# Designing a nanobody against a Streptomyces helix-turn-helix regulator

The target is a helix-turn-helix transcriptional regulator from Streptomyces. The site of interest is mostly helical, with some adjoining loops.

Target sequence: MDGDDRRRRFGGYLAGLRQGTGLSQRQLAARLCTVSGTHSVTRNEVSRWERGERVPESWLPFLARALGVGPADMEQAAAYARGDQRSRPSSTRRRPGGSPDYREPATGRAL

Starting nanobody (VHH): QVQLQESGGGLVQPGGSLRLSCAASGTSLIGFKVGWYRQAPGKERELVASITSDGRTNYAESVEGRFTISRDNVKNTLYLQMNSLKPEDTAMYYCRDFFWDSWGQGTQVTVSS

A model of the two together, with the target as the first chain:
Amino acid sequence: MDGDDRRRRFGGYLAGLRQGTGLSQRQLAARLCTVSGTHSVTRNEVSRWERGERVPESWLPFLARALGVGPADMEQAAAYARGDQRSRPSSTRRRPGGSPDYREPATGRAL
Amino acid sequence: QVQLQESGGGLVQPGGSLRLSCAASGTSLIGFKVGWYRQAPGKERELVASITSDGRTNYAESVEGRFTISRDNVKNTLYLQMNSLKPEDTAMYYCRDFFWDSWGQGTQVTVSS
Repeated sequence: MDGDDRRRRFGGYLAGLRQGTGLSQRQLAARLCTVSGTHSVTRNEVSRWERGERVPESWLPFLARALGVGPADMEQAAAYARGDQRSRPSSTRRRPGGSPDYREPATGRAL
Repeated sequence: QVQLQESGGGLVQPGGSLRLSCAASGTSLIGFKVGWYRQAPGKERELVASITSDGRTNYAESVEGRFTISRDNVKNTLYLQMNSLKPEDTAMYYCRDFFWDSWGQGTQVTVSS
């Protein structure tokens, strides 16, 4: 129950950010493909994210950049959607998934 | 975290109108569902109106047709236009962000003859 509601909140957040930029779901998908150097995002995938089917974890840095939001703000919203509060408090900034969170991102293919 | 500040409340006669504003700071409201609640003395806080990030509205039955919620994403502000006010609309009005569960401090609306 709470998890579904939180994912829907996050999906709504993404949709609202997209609306603020004036991009359609198709245009956002295309922009994400451009900044990531891939062709793996479609309008349908954006629609699924916006309906709250899942938090698009690997895409968060690209979404923040494409939608003009600070990466930390995007991550905080995603963490809330995941329910991270149950596991670790916000010691300031947890190791930002120190893992290669940025993954081959925009730099990987700057056209 | 968002910080919310309501304004526009006051004393008005039955049948009158008021426009409430909720200015947000700290972060943009763009992307978030937001709404207005009210609480009359001795009563529970109740939802008055909400508006989703994509513009869909929902109203309590007691205000439908009289109140209009809107948002201005450029000004980062939420509005409630209240028309045909009745004494039963007397309450403290709060704006809320549903993502963060953030609330403003409230603005008083008093409708009395």

On the target, the site includes a helical stretch from R9 to T21, another from D73 to Y80, and a helix end at L67 that leads into a loop at G68. Numbering is sequential along each chain and follows no antibody scheme.

All structures and binding changes here are computational predictions, and none is an experimental observation. Each variant makes one or more substitutions in the incumbent, the best binder so far.

## 1. I30→R

The binder's I30 sits in CDR1 and has no assignable contacts, because the starting design has no reliable docking position. With arginine, predicted affinity is far higher, and this variant becomes the incumbent.

R30 lies against target L17 and hydrogen-bonds to the backbone of target L67 and G68. Arginine probably suits this spot because its long stem can cover the leucine while its tip donates hydrogen bonds to carbonyls at the helix end.

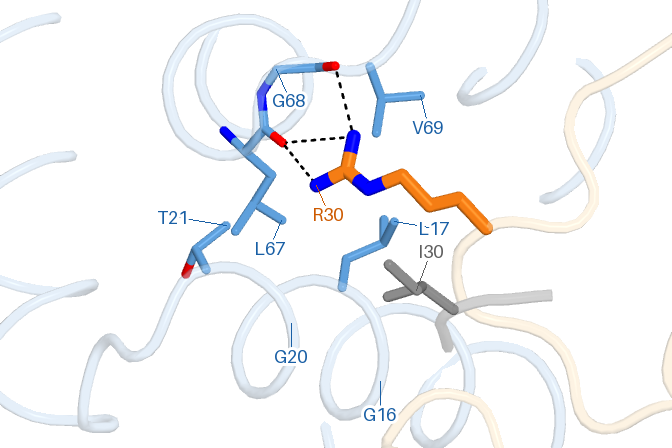
I30→R near target L17, L67 and G68, with the old side chain in gray, the new one in orange and target residues in blue. These views use one predicted model apiece and draw its polar contacts as dashes; some don't hold up in repeat predictions, and the text doesn't count them.

## 2. R30→H

Histidine replaces the arginine that reaches target L17, L67 and G68. The modelled interaction gets much weaker, so R30 stays.

The binder can no longer be placed with confidence. Histidine can donate hydrogen bonds, but it is shorter and mostly neutral, so it probably cannot bridge to the same backbone groups.

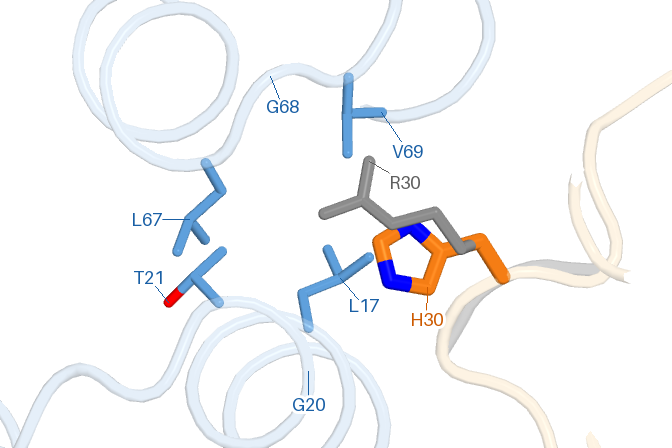
R30→H overlaid on the incumbent's pose, near target L17, L67 and G68.

## 3. F32→V

In CDR1, F32 rests against target Y13. Valine is predicted to impair binding severely and is not carried forward.

No dependable binding mode emerges. Valine is still hydrophobic, but its short, branched side chain likely cannot replace the broad contact between two aromatic rings.

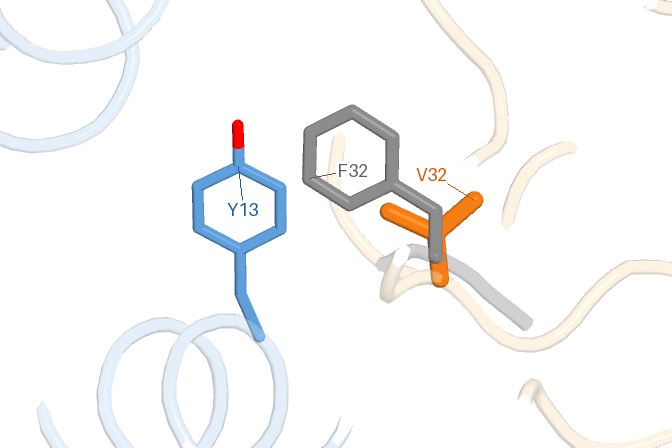
F32→V beside target Y13.

## 4. F98→D + F99→Q

Both CDR3 phenylalanines hydrogen-bond to target R9 through their backbones, and F99 also nestles among target R9, F10, Y13, A77 and Y80. The pair is predicted to destabilize the complex greatly, leaving the incumbent unchanged.

The docking becomes uncertain. Putting polar glutamine into a largely hydrophobic patch is a plausible cause, although the effects of the two substitutions cannot be separated.

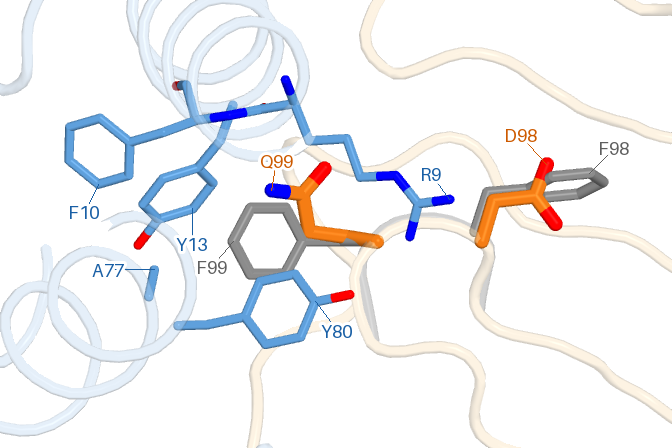
F98→D + F99→Q overlaid on the incumbent's pose, with target R9, F10, Y13, A77 and Y80.

## 5. T27→A + S53→T

T27 in CDR1 hydrogen-bonds to target D73, while S53 in CDR2 sits against target G16. Predicted affinity is much lower, and neither substitution is kept.

There is no trustworthy pose to inspect. Alanine removes a hydrogen-bonding hydroxyl, and threonine adds a methyl group close to the target helix. Either or both could be responsible.

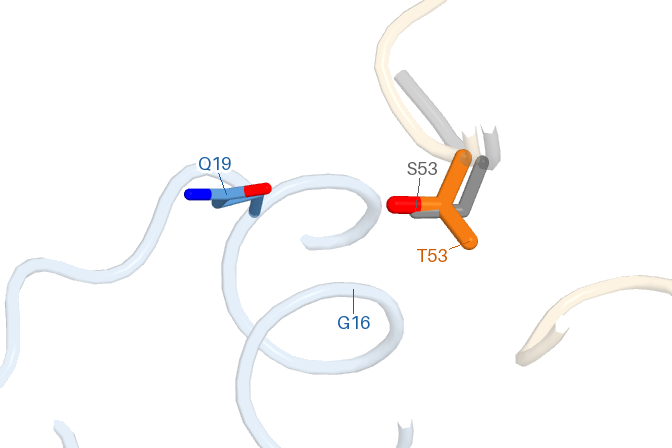
S53→T overlaid on the incumbent's pose, near target G16 and Q19.

## 6. S53→G + R56→T

Both positions are in CDR2, where S53 contacts target G16 and R56 has no consistent partner on the target. Together the substitutions are predicted to improve binding, and they join R30 in the new incumbent.

The binder shifts: G53 only grazes target G16 and G20, T56 makes no lasting contact, and F99 loses its packing against target Y13. These contacts do not explain the gain. Glycine may let the loop settle more comfortably, but neither substitution is tested alone.

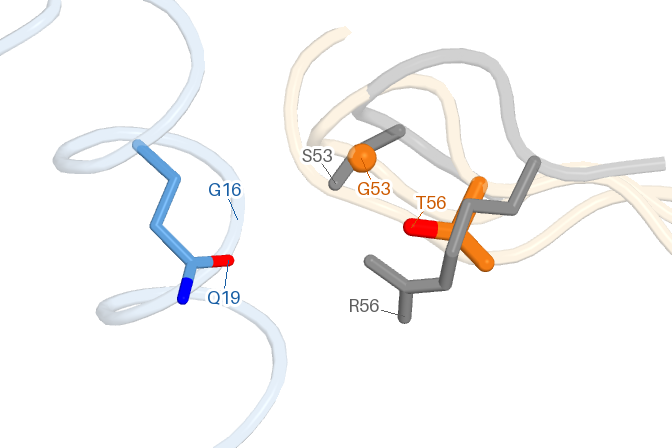
S53→G + R56→T, shown with target G16 and Q19.

## 7. R30→Y

In the shifted pose, R30 still covers target L17 and bonds to the L67 and G68 backbone. Tyrosine makes the modelled interaction far weaker, so the incumbent stands.

No well-defined complex results. Size alone seems insufficient here, perhaps because a rigid ring with one hydroxyl cannot imitate a flexible side chain with several hydrogen-bond donors.

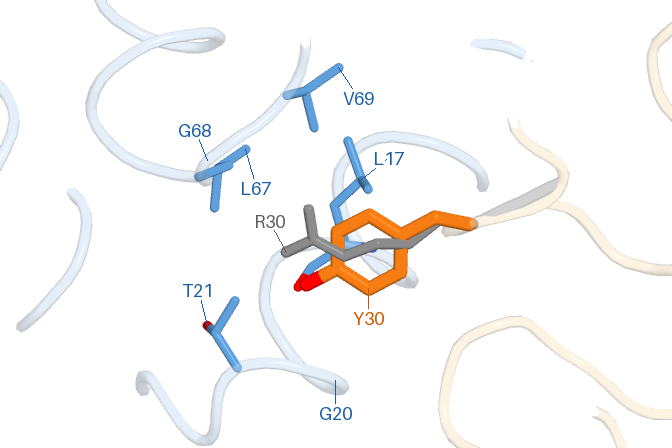
R30→Y overlaid on the incumbent's pose, near target L17, L67 and G68.

## 8. W100→G

W100 in CDR3 lies across target Q76, A77 and Y80. Removing its side chain is predicted to destabilize the complex substantially, and tryptophan is retained.

The binder's placement is now unreliable. The likely cost is the lost packing of the indole against the helix, and glycine may also loosen the loop.

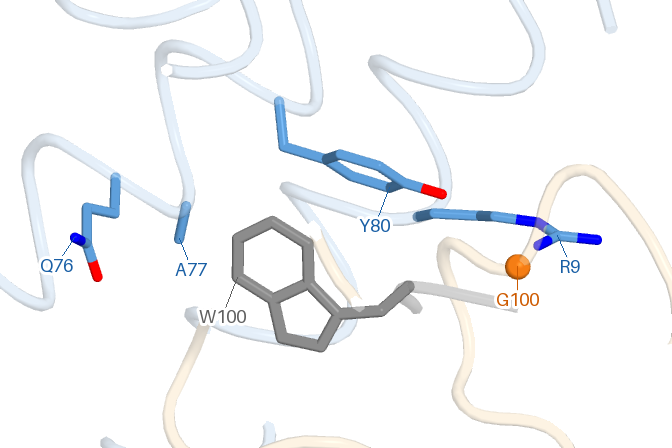
W100→G with target R9, Q76, A77 and Y80.

## 9. F32→I

In this incumbent, F32 contacts target A77 as well as Y13. Isoleucine gives much lower predicted affinity and is dropped.

As with valine, the docking is unresolved. The two results suggest that position 32 needs the flat shape or reach of a ring in addition to hydrophobicity.

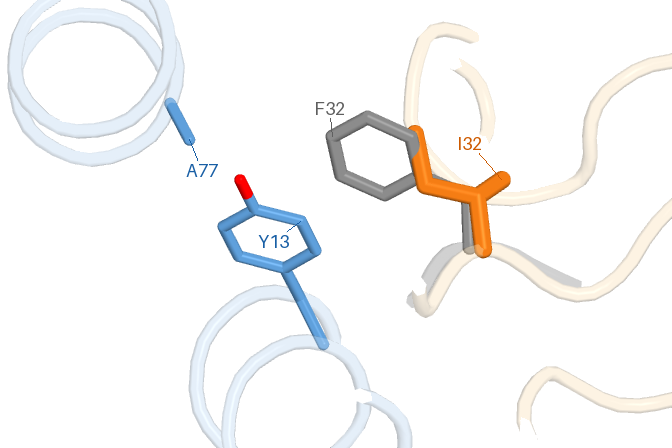
F32→I beside target Y13 and A77.

## 10. R30→Q + F99→E

R30 engages target L17, L67 and G68. F99 contacts target R9, F10, A77 and Y80, and its backbone bonds to R9. Changing both is predicted to impair binding heavily, so both stay as they are.

No convincing pose remains. Glutamine lacks arginine's length and charge, while glutamate puts a charge among nonpolar groups, even if it could pair with target R9. The loss cannot be assigned to either alone.

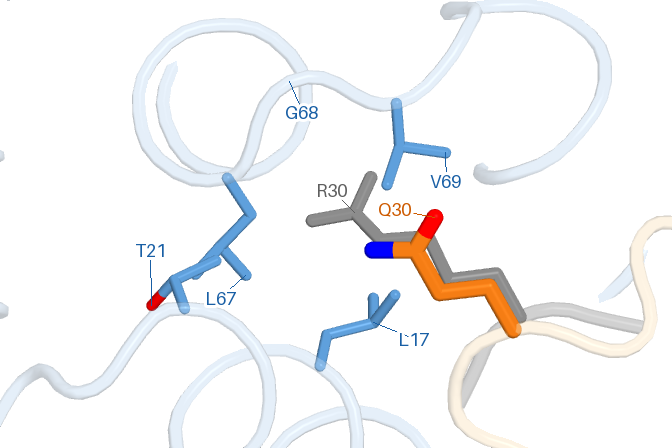
R30→Q overlaid on the incumbent's pose, near target L17, L67 and G68.

## 11. D54→G + F99→W

D54 in CDR2 leans on target Q19, and F99 occupies the patch formed by target R9, F10, A77 and Y80. The modelled interaction gets much weaker, and the pair is set aside.

The binder has no clear position. Tryptophan may be too bulky for the space phenylalanine fills, though this variant by itself cannot distinguish that from an effect of glycine.

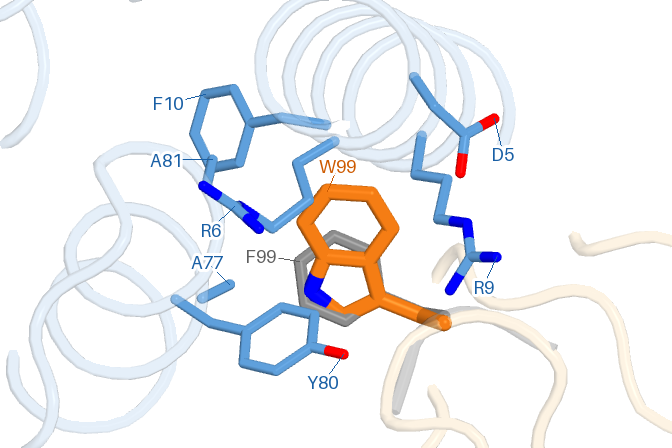
F99→W overlaid on the incumbent's pose, among target R9, F10, A77 and Y80.

## 12. D101→V

D101 in CDR3 forms a salt bridge with target R9. With valine, predicted affinity is far lower, so aspartate remains.

The pose moves, and V101 makes only glancing contact with target M1 and R9. Losing the charge pair is the likeliest explanation, since valine offers the arginine no polar partner.

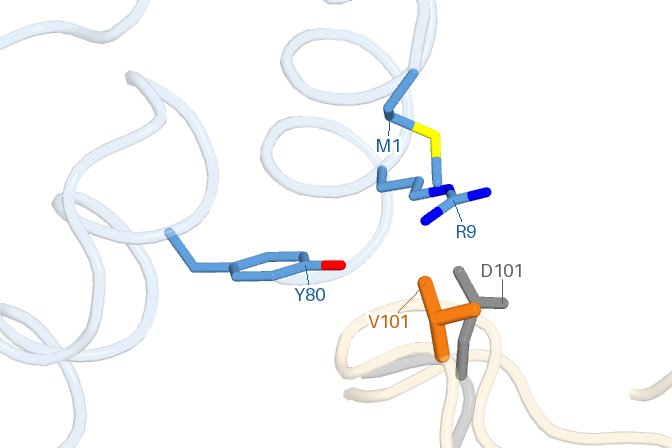
D101→V with target M1, R9 and Y80.

## 13. D54→G

This time D54, which rests on target Q19, is changed alone. The substitution is predicted to stabilize the complex, and the variant becomes the incumbent.

G54 just brushes target G16, Q19 and G20, so no strong new contact accounts for the gain. Glycine may relieve crowding or avoid the cost of partly burying a charge. The result also points to F99→W as the damaging substitution in variant 11.

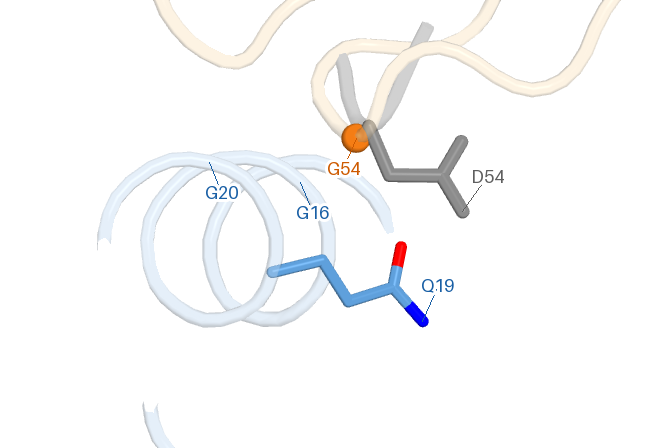
D54→G near target G16, Q19 and G20.

## 14. G31→Y

G31 in CDR1 lightly touches target G12, Y13, G16 and L17. Tyrosine is predicted to impair binding sharply, and glycine is kept.

The complex cannot be modelled with confidence. Light contact need not mean spare room: the loop probably runs too close to the helix to admit a ring, or needs a backbone shape that favors glycine.

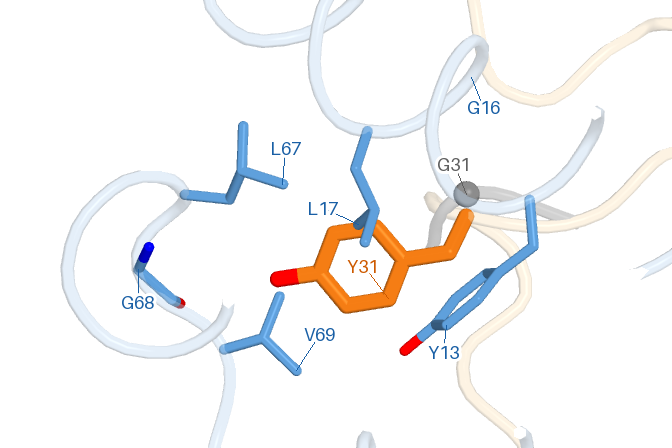
G31→Y overlaid on the incumbent's pose, near target Y13, G16 and L17.

## 15. R30→P

Proline replaces the arginine that packs against target L17 and bonds to the L67 and G68 backbone. Predicted affinity is much lower, and the incumbent holds.

The binder repositions, with P30 only skimming target Y13 and L17. Binder S28 gains hydrogen bonds to target D73, but these apparently do not compensate. Proline cannot donate arginine's hydrogen bonds and may also distort CDR1.

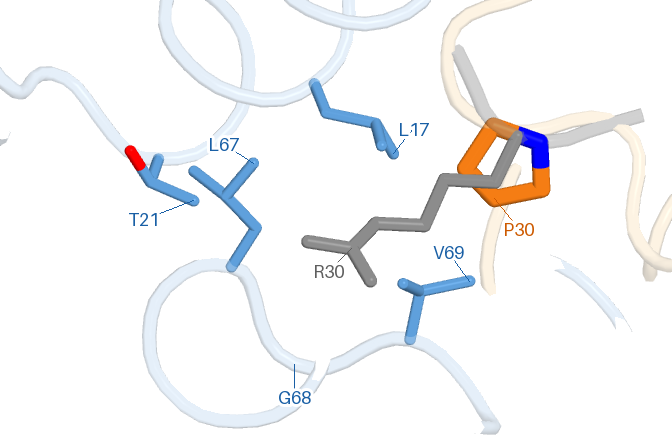
R30→P near target L17, L67 and G68.

## 16. G53→I + D101→F

G53 is in faint contact with target G16 and G20, and D101 pairs with target R9. This combination is predicted to destabilize the complex greatly and is not adopted.

No reliable arrangement is found. Losing the salt bridge probably hurts, as in variant 12, and isoleucine may crowd the helix, but their shares are unknown.

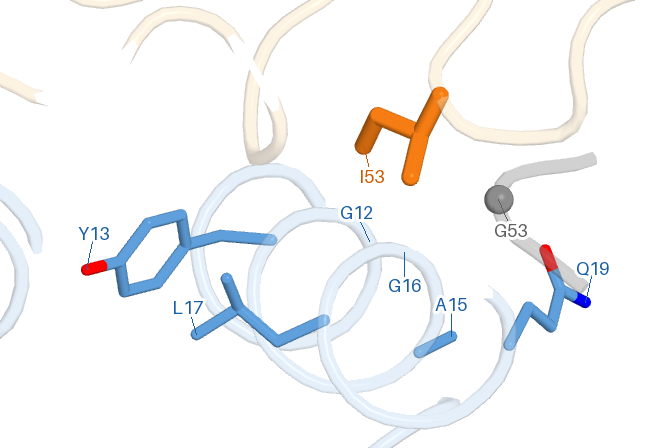
G53→I near target G12, G16 and Q19.

## The resulting design and what the target wants

The best design is variant 13, which carries I30→R + S53→G + D54→G + R56→T. Its predicted affinity is far higher than that of the starting nanobody, and its interface is confidently modelled.

Final sequence: QVQLQESGGGLVQPGGSLRLSCAASGTSLRGFKVGWYRQAPGKERELVASITGGGTTNYAESVEGRFTISRDNVKNTLYLQMNSLKPEDTAMYYCRDFFWDSWGQGTQVTVSS

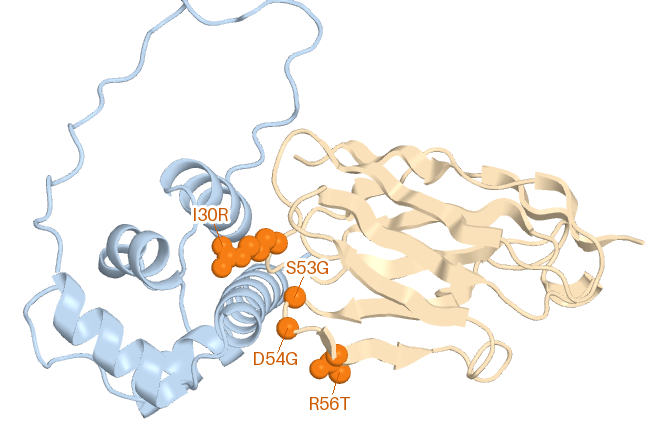
The whole final complex, with the target in pale blue, the binder in pale orange and side chains that differ from the start as orange spheres.

In CDR1, the predictions favor arginine at position 30, spanning target L17 to reach the L67 and G68 backbone. Isoleucine, histidine, tyrosine and proline all fall well short. They also favor glycine over tyrosine at 31, and phenylalanine over branched aliphatic residues at 32, facing target Y13.

In CDR3, the favored arrangement has F99 against target R9, F10, A77 and Y80, and W100 across target Q76, A77 and Y80. Target R9 is held by the backbones of binder F98 and F99 and by the negative charge of D101. Binder R96 puts a like charge near that arginine, a possible liability that no variant tests.

In CDR2, the predictions lean toward minimal side chains opposite target G16 and G20, with firmer evidence at position 54 than at 53. Overall, they argue against adding bulk along that helix, enlarging F99 or making it polar, stripping the ring from W100, and replacing the charge at D101 with a hydrophobic side chain.